Target, a cupin type-2 domain-containing protein from candidate-phyla bacteria: MINRVFEFTHPALPGVSVFALGTETEIGKRQEVLVCIPPNGTIPLHKHSVDAEMYIVHGTATLLSDDSELDGAVVATGTRVFFQKSMNHGFKAGDKGMKFISRNNGIVNADSQKWDIEFAAV

Starting nanobody: QVQLVESGGGLVQPGGSLRLSCVASGFSLSSYPINWFRQAPGKEREFVAGVLRKTAIAYYADSVKGRFTVSRDDAKNTVYLQMNSLKPEDTGVYYCKRFNSRTGEDLWGQGTQVTVSS

Backbone model:
Amino acid sequence: MINRVFEFTHPALPGVSVFALGTETEIGKRQEVLVCIPPNGTIPLHKHSVDAEMYIVHGTATLLSDDSELDGAVVATGTRVFFQKSMNHGFKAGDKGMKFISRNNGIVNADSQKWDIEFAAV
Amino acid sequence: QVQLVESGGGLVQPGGSLRLSCVASGFSLSSYPINWFRQAPGKEREFVAGVLRKTAIAYYADSVKGRFTVSRDDAKNTVYLQMNSLKPEDTGVYYCKRFNSRTGEDLWGQGTQVTVSS
Repeated sequence: MINRVFEFTHPALPGVSVFALGTETEIGKRQEVLVCIPPNGTIPLHKHSVDAEMYIVHGTATLLSDDSELDGAVVATGTRVFFQKSMNHGFKAGDKGMKFISRNNGIVNADSQKWDIEFAAV
Repeated sequence: QVQLVESGGGLVQPGGSLRLSCVASGFSLSSYPINWFRQAPGKEREFVAGVLRKTAIAYYADSVKGRFTVSRDDAKNTVYLQMNSLKPEDTGVYYCKRFNSRTGEDLWGQGTQVTVSS
């Protein structure tokens, strides 16, 4: 059987696609999403109310982060990044764009089309 | 003005070594992670290696892991890329890069040519 997964977009994230992967777990509302950032695209500095664990699977990006140790570091395929809840983070994708799998406790809600995302104030 | 300047490139035979330098002026390298990229003719720029600002933890692309070592010397405002066991596929222009999250600006060096050929 071949199934198409749900695709989500956000008005503040032009060109960025988010795909719900597999089924949510009922325990802790675990979910996995594939996030696709277009070439030279940006996910601005933002935070979630849950932890997120990210695995880079394609391309590169420069991290934006509240953690000054990580701010400006480049992540590439095979990199794991962990962000604690309420930690601001973002990405500036390279020339090939960037794709990552996020494992988290519910950043998107497939039924309501809602997002747990708070962009940093300017 | 602020700039990054790479040096140390050249022509080397396969299996040889080169040491690249990336010198910053107009700002302190101690405030930033620094990342090395390379670009072969007709190809897109690719990530090579980087080094974190405080811990100086290094991270590498799979294609160079075990052969390249990145390090920083903040007193000299310099980052180094030691390249060992060089292969023809390592040929390209090598750049260092800084990202400023306050401005959203990448700062690139002008690059240094590395050619690995017999």

The site on the target comprised the strand residues Thr62 to Ser65, Gly72 to Val74 and Lys92, with the loop residues Leu45, Asp67 to Asp71, Asp95 and Lys96. The nanobody approached it with all three CDRs and part of its framework. Numbering is sequential along each chain rather than by an antibody scheme, and every substitution is in the nanobody. All structures and outcomes here were computed, and none was measured.

Binding under K54D/Y59R was predicted to be preserved. In CDR2, Asp54 lost the backbone hydrogen bond that Lys54 had made to the target's Glu69, while Arg59 settled against target Ala73. The pose shifted, giving up some packing on target Val74 but letting the binder's Arg53 form a salt bridge with target Asp71. Gains and losses may have cancelled, and the starting sequence remained the working design.

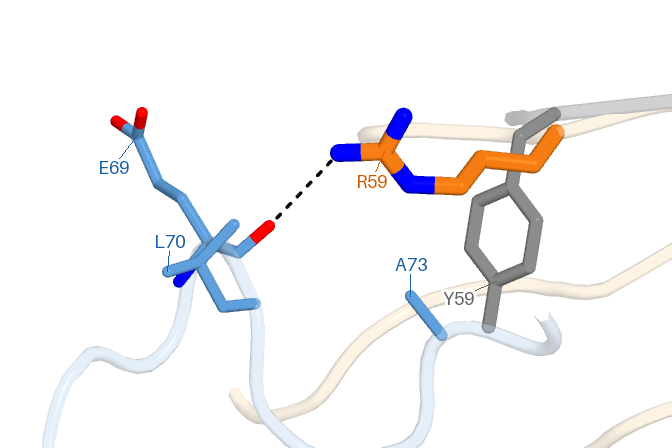
Y59R near target Glu69, Leu70 and Ala73, with the old binder laid onto the new pose; close-ups show old side chains in gray, new ones in orange and target residues in blue. Only one of the repeated predictions is pictured each time, with dashes for its possible hydrogen bonds; only those that persist from model to model count as bonds in the text.

The model indicated that S101N greatly weakened the interface. Ser101 in CDR3 had hydrogen-bonded to the target's Asp71, and with asparagine no reliable pose emerged. A longer amide may not fit where a short hydroxyl did. Serine stayed.

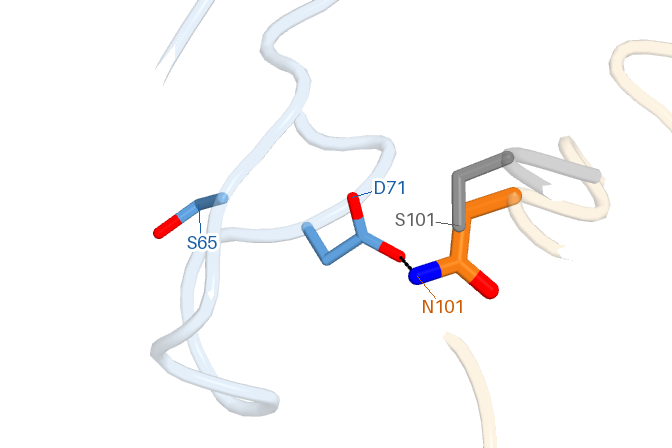
S101N with target Ser65 and Asp71.

P33R was computed to be strongly unfavorable and was dropped. Pro33 in CDR1 had rested against the target's Asp71, Gly72 and Ala73, whereas the arginine variant could not be placed with confidence. Despite the acidic neighborhood, this close-fitting spot probably lacked room for a long, charged side chain.

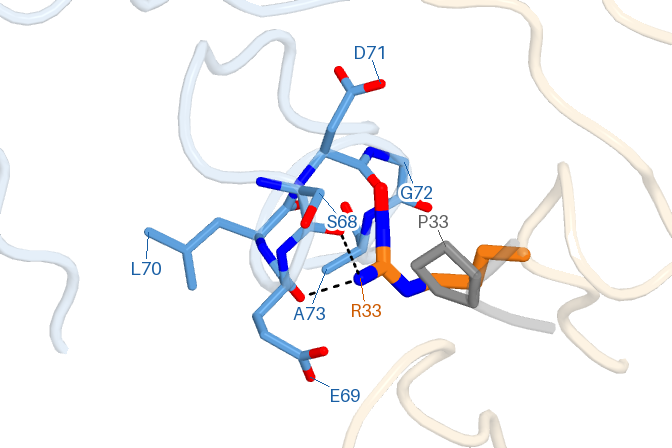
P33R beside target residues Ser68 to Ala73.

The N100T variant was expected to bind better. Asn100 in CDR3 had made no lasting contact, but Thr100 hydrogen-bonded to the target's Asp71, plausibly because its hydroxyl was well placed beside the acid. The binder's Tyr59 also settled onto target Ala73, and framework Glu44 came against target Asp95, despite their like charges. This became the working design.

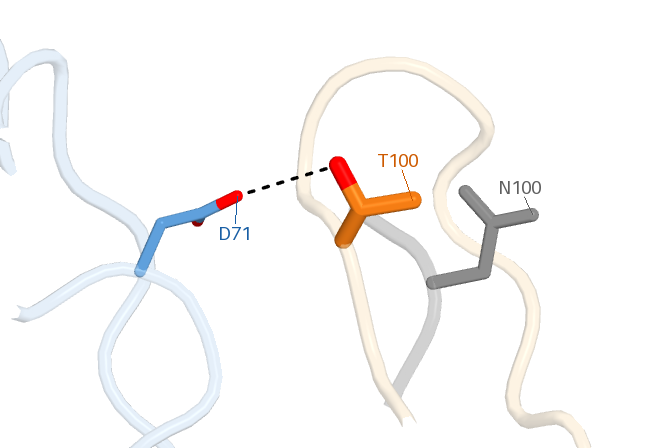
N100T with target Asp71.

Predicted binding under K54Y/Y59M was severely impaired. Tyr54 lay against the target's Glu69 without the earlier backbone hydrogen bond, and Met59 left target Ala73 and Val74 for Thr79. CDR3 also lost polar links to target Thr62, Asp71 and Lys92. The disruption thus spread beyond CDR2, though neither substitution could be blamed individually. Both were discarded.

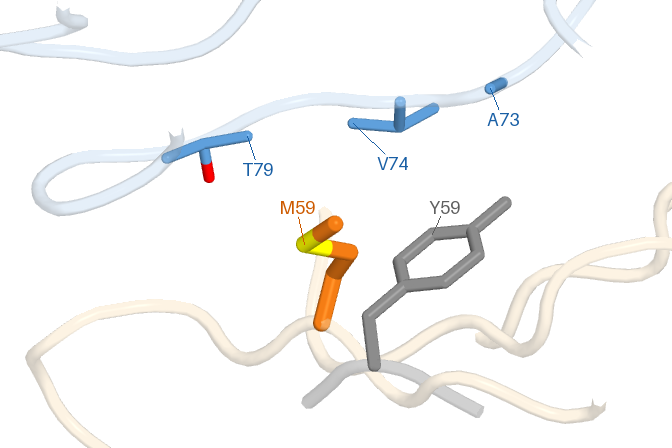
Y59M with target Ala73, Val74 and Thr79.

In the model, I57T weakened the interface and was not kept. Neither isoleucine nor threonine at this CDR2 position engaged the target steadily. Elsewhere, the binder's Lys54 gained packing on target Glu69, and its Tyr59 a hydrogen bond to the backbone of target Val74, so the contacts did not explain the decline.

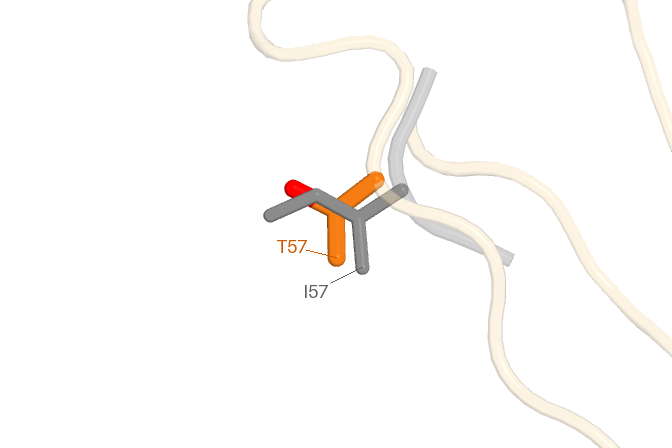
I57T, with no target residue near enough to draw.

F99K was predicted to be highly unfavorable. Phe99 in CDR3 had covered the target's Thr62, Leu64, Gly72 and Lys92. Lys99 instead lay against target Asp66, in a different pose. A flexible, charged chain was probably a poor replacement for a broad ring on this largely uncharged patch, and phenylalanine was retained.

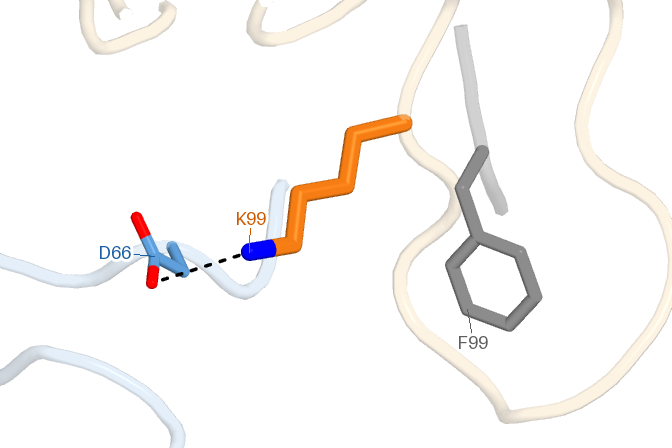
F99K with target Asp66, the old binder laid onto the new pose.

The A56R/F99T variant was expected to bind worse and was set aside. Ala56 in CDR2 had only grazed the target's Glu69, and Arg56 found no stable partner. Thr99 kept only target Thr62 from the patch that the ring had covered. Lost packing seemed the likelier cause, although the two substitutions were not separated.

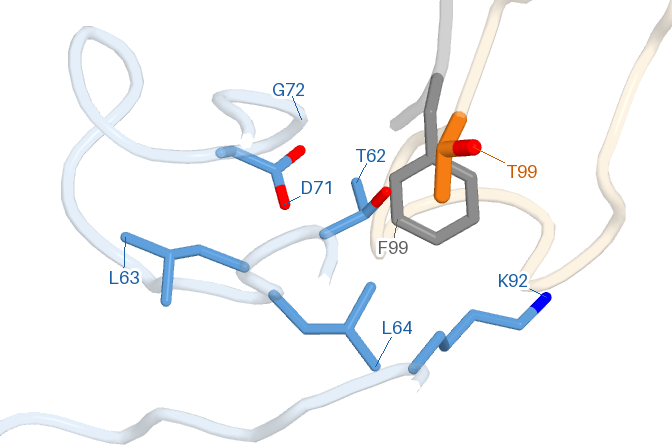
F99T with target Thr62, Leu63, Leu64, Asp71, Gly72 and Lys92.

Under S101N, now alongside Thr100, computed binding was badly impaired. In the working design, Ser101 touched the target's Leu64 and held target Asp71 through both backbone and side chain. Asparagine again gave no dependable pose, reinforcing the inference that space here was tight, and it was rejected.

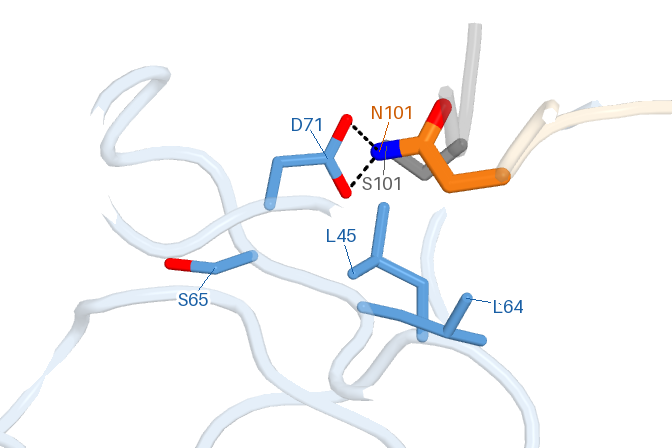
S101N with target Leu45, Leu64, Ser65 and Asp71.

The model suggested that Y59R/F99I sharply weakened the interface. The pair removed the rings lying on the target's Ala73 and Val74 and on its Thr62–Leu64 patch, and no convincing pose remained. Arg59 had been tolerated earlier, which cast suspicion on Ile99, but that was in a different sequence. Neither was carried forward.

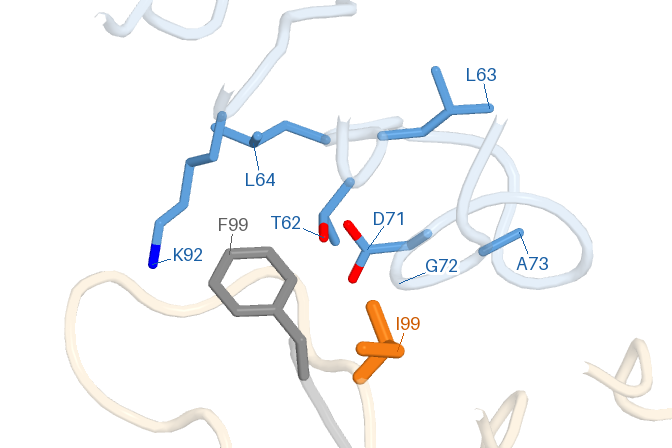
F99I with target Thr62 to Leu64, Asp71 to Ala73 and Lys92, the variant laid onto the earlier design's pose.

P33V was computed to be favorable. Val33 kept proline's packing on the target's Gly72 and Ala73, though not on Asp71, and the binder's Tyr59 gained a hydrogen bond to the backbone of target Val74. That bond had also appeared in poorer variants, so it was not a sufficient explanation. A compact, branched hydrophobe may simply have suited this shallow surface. Val33 joined Thr100 in the working design.

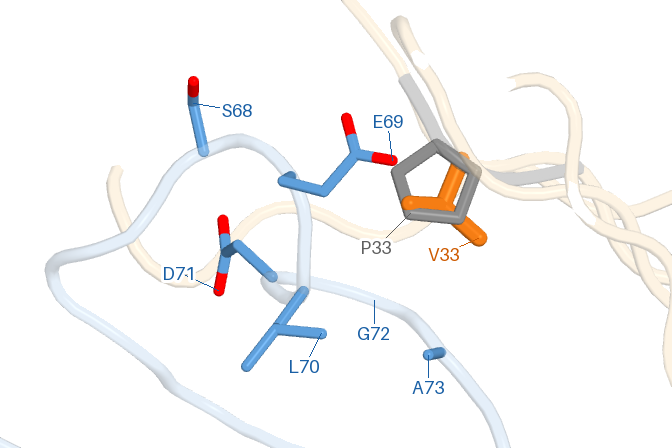
P33V beside target residues Ser68 to Ala73.

The I57T variant of this design was predicted to bind about equally. As before, neither residue at position 57 made steady contact with the target. The earlier penalty did not recur, suggesting an indirect effect that depended on the surrounding sequence. The working design was unchanged.

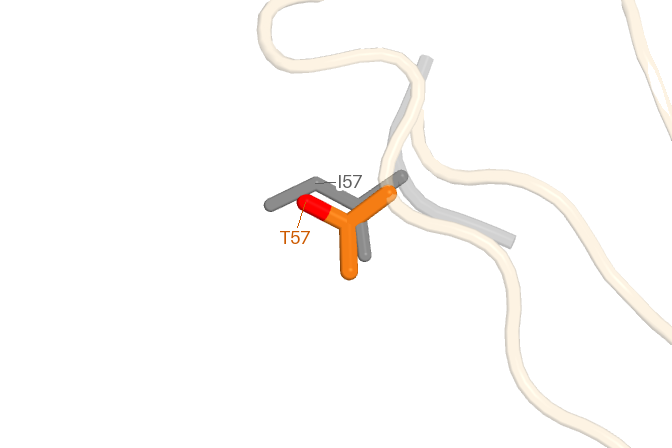
I57T, with no target residue within drawing range.

Modelled binding under A56G was preserved. Alanine had merely brushed the target's Glu69 and glycine made no steady contact, so the methyl group apparently contributed little. With nothing gained, Ala56 stayed.

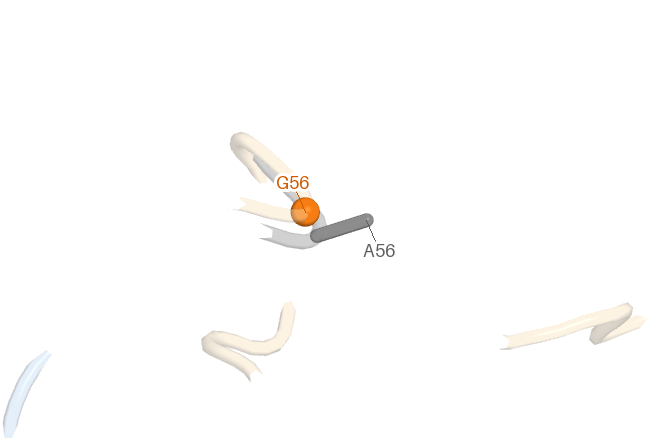
A56G, with no target residue close enough to show.

According to the model, R53G/I57T strengthened the interface. Arg53 in CDR2 had packed against and hydrogen-bonded to the target's Ser68. Gly53 instead used its backbone to bond with target Glu69, including a main-chain to main-chain link, while Thr57 only skimmed that residue. The binder's Val33 reached target Leu70, although its Asn35 lost packing on target Val74 and its Lys97 lost a hydrogen bond to target Thr62.

Because I57T alone had been neutral in the same background, the gain probably came from glycine letting the two backbones approach, though R53G was never tried alone. Both substitutions entered the working design.

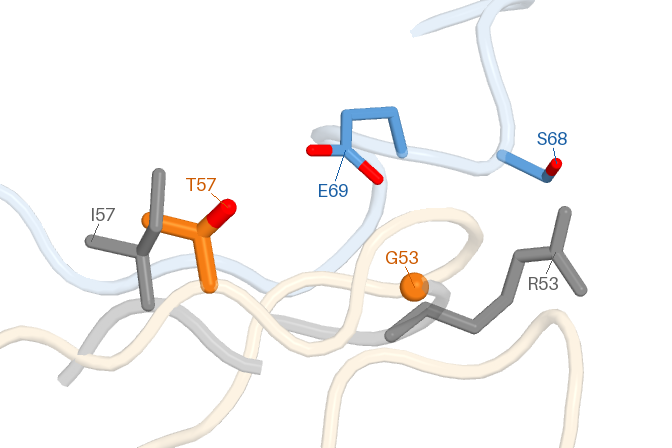
R53G/I57T with target Ser68 and Glu69.

V33T/L52Y was predicted to be very unfavorable and was not adopted. Val33 had been lying along the target's Leu70 to Ala73, and Leu52 in CDR2 against target Glu69. The variant yielded no trustworthy pose. Added polarity at 33, added bulk at 52, or both could have been responsible.

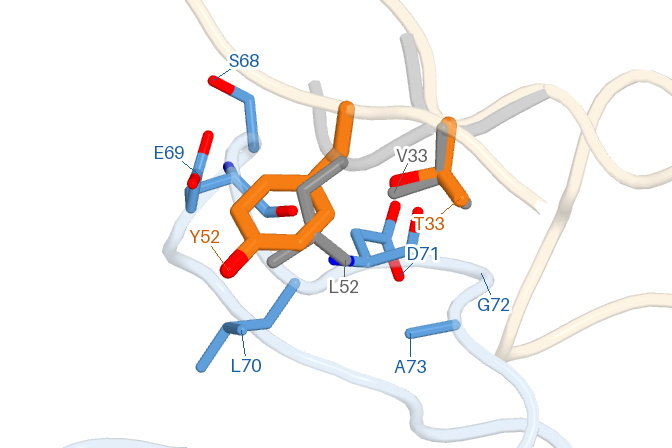
V33T/L52Y beside target residues Ser68 to Ala73, the variant laid onto the earlier design's pose.

The L52G variant was expected to bind far worse. Glycine hardly reached the target's Glu69, where leucine had packed. The binder also lost the main-chain link from Gly53 to target Glu69, the packing of Val33 on target Leu70, and the hydrogen bond from Tyr59 to target Val74. Leucine probably braced this region, and adjacent glycines may have left CDR2 too flexible. Leu52 was kept.

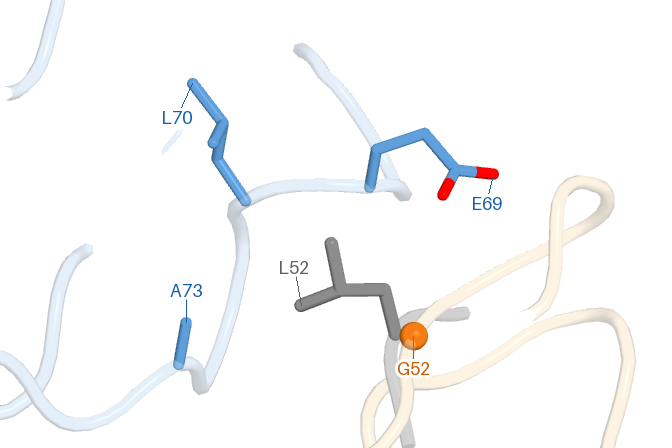
L52G with target Glu69, Leu70 and Ala73.

The best design overall carried P33V/R53G/I57T/N100T, with a confidently modelled interface and far better predicted binding than the start.

Final nanobody: QVQLVESGGGLVQPGGSLRLSCVASGFSLSSYVINWFRQAPGKEREFVAGVLGKTATAYYADSVKGRFTVSRDDAKNTVYLQMNSLKPEDTGVYYCKRFTSRTGEDLWGQGTQVTVSS

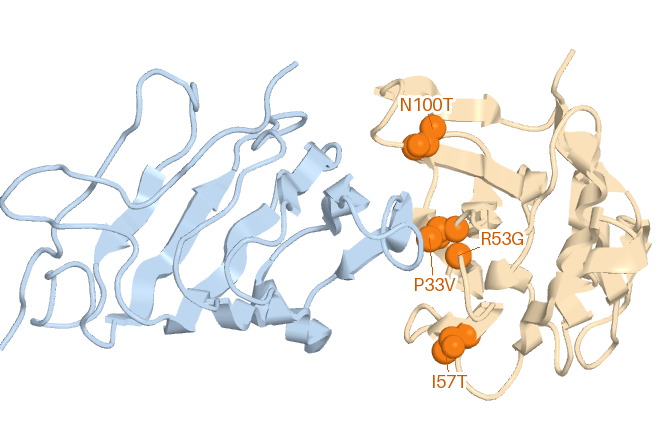
The final complex, with the target in pale blue, the binder in pale orange and side chains that differ from the start as orange spheres.

For this target, the predictions favored close packing and short hydrogen bonds. Target Glu69 was best served by the backbone of binder residues 53 to 55 and the Thr55 hydroxyl, with glycine at 53 and leucine at 52. Target Asp71 favored small hydroxyl side chains, Thr100 and Ser101. The stretch from target Leu70 to Ala73 suited a compact hydrophobe at binder position 33, and the patch around target Thr62, Leu64 and Gly72 preferred the ring of Phe99. The binder's Tyr59 and Phe47 covered target Val74. Salt bridges from binder Lys54, Asp106 and Glu44 to target Asp67, Lys92 and Lys96, respectively, completed the model, though none was tested in isolation.

Binder positions 56 and 57 offered little direct contact. The predictions argued against long positive side chains at 33 or 99, however acidic the site looked, and against asparagine at 101, glycine at 52 and giving up the aromatic ring at 99.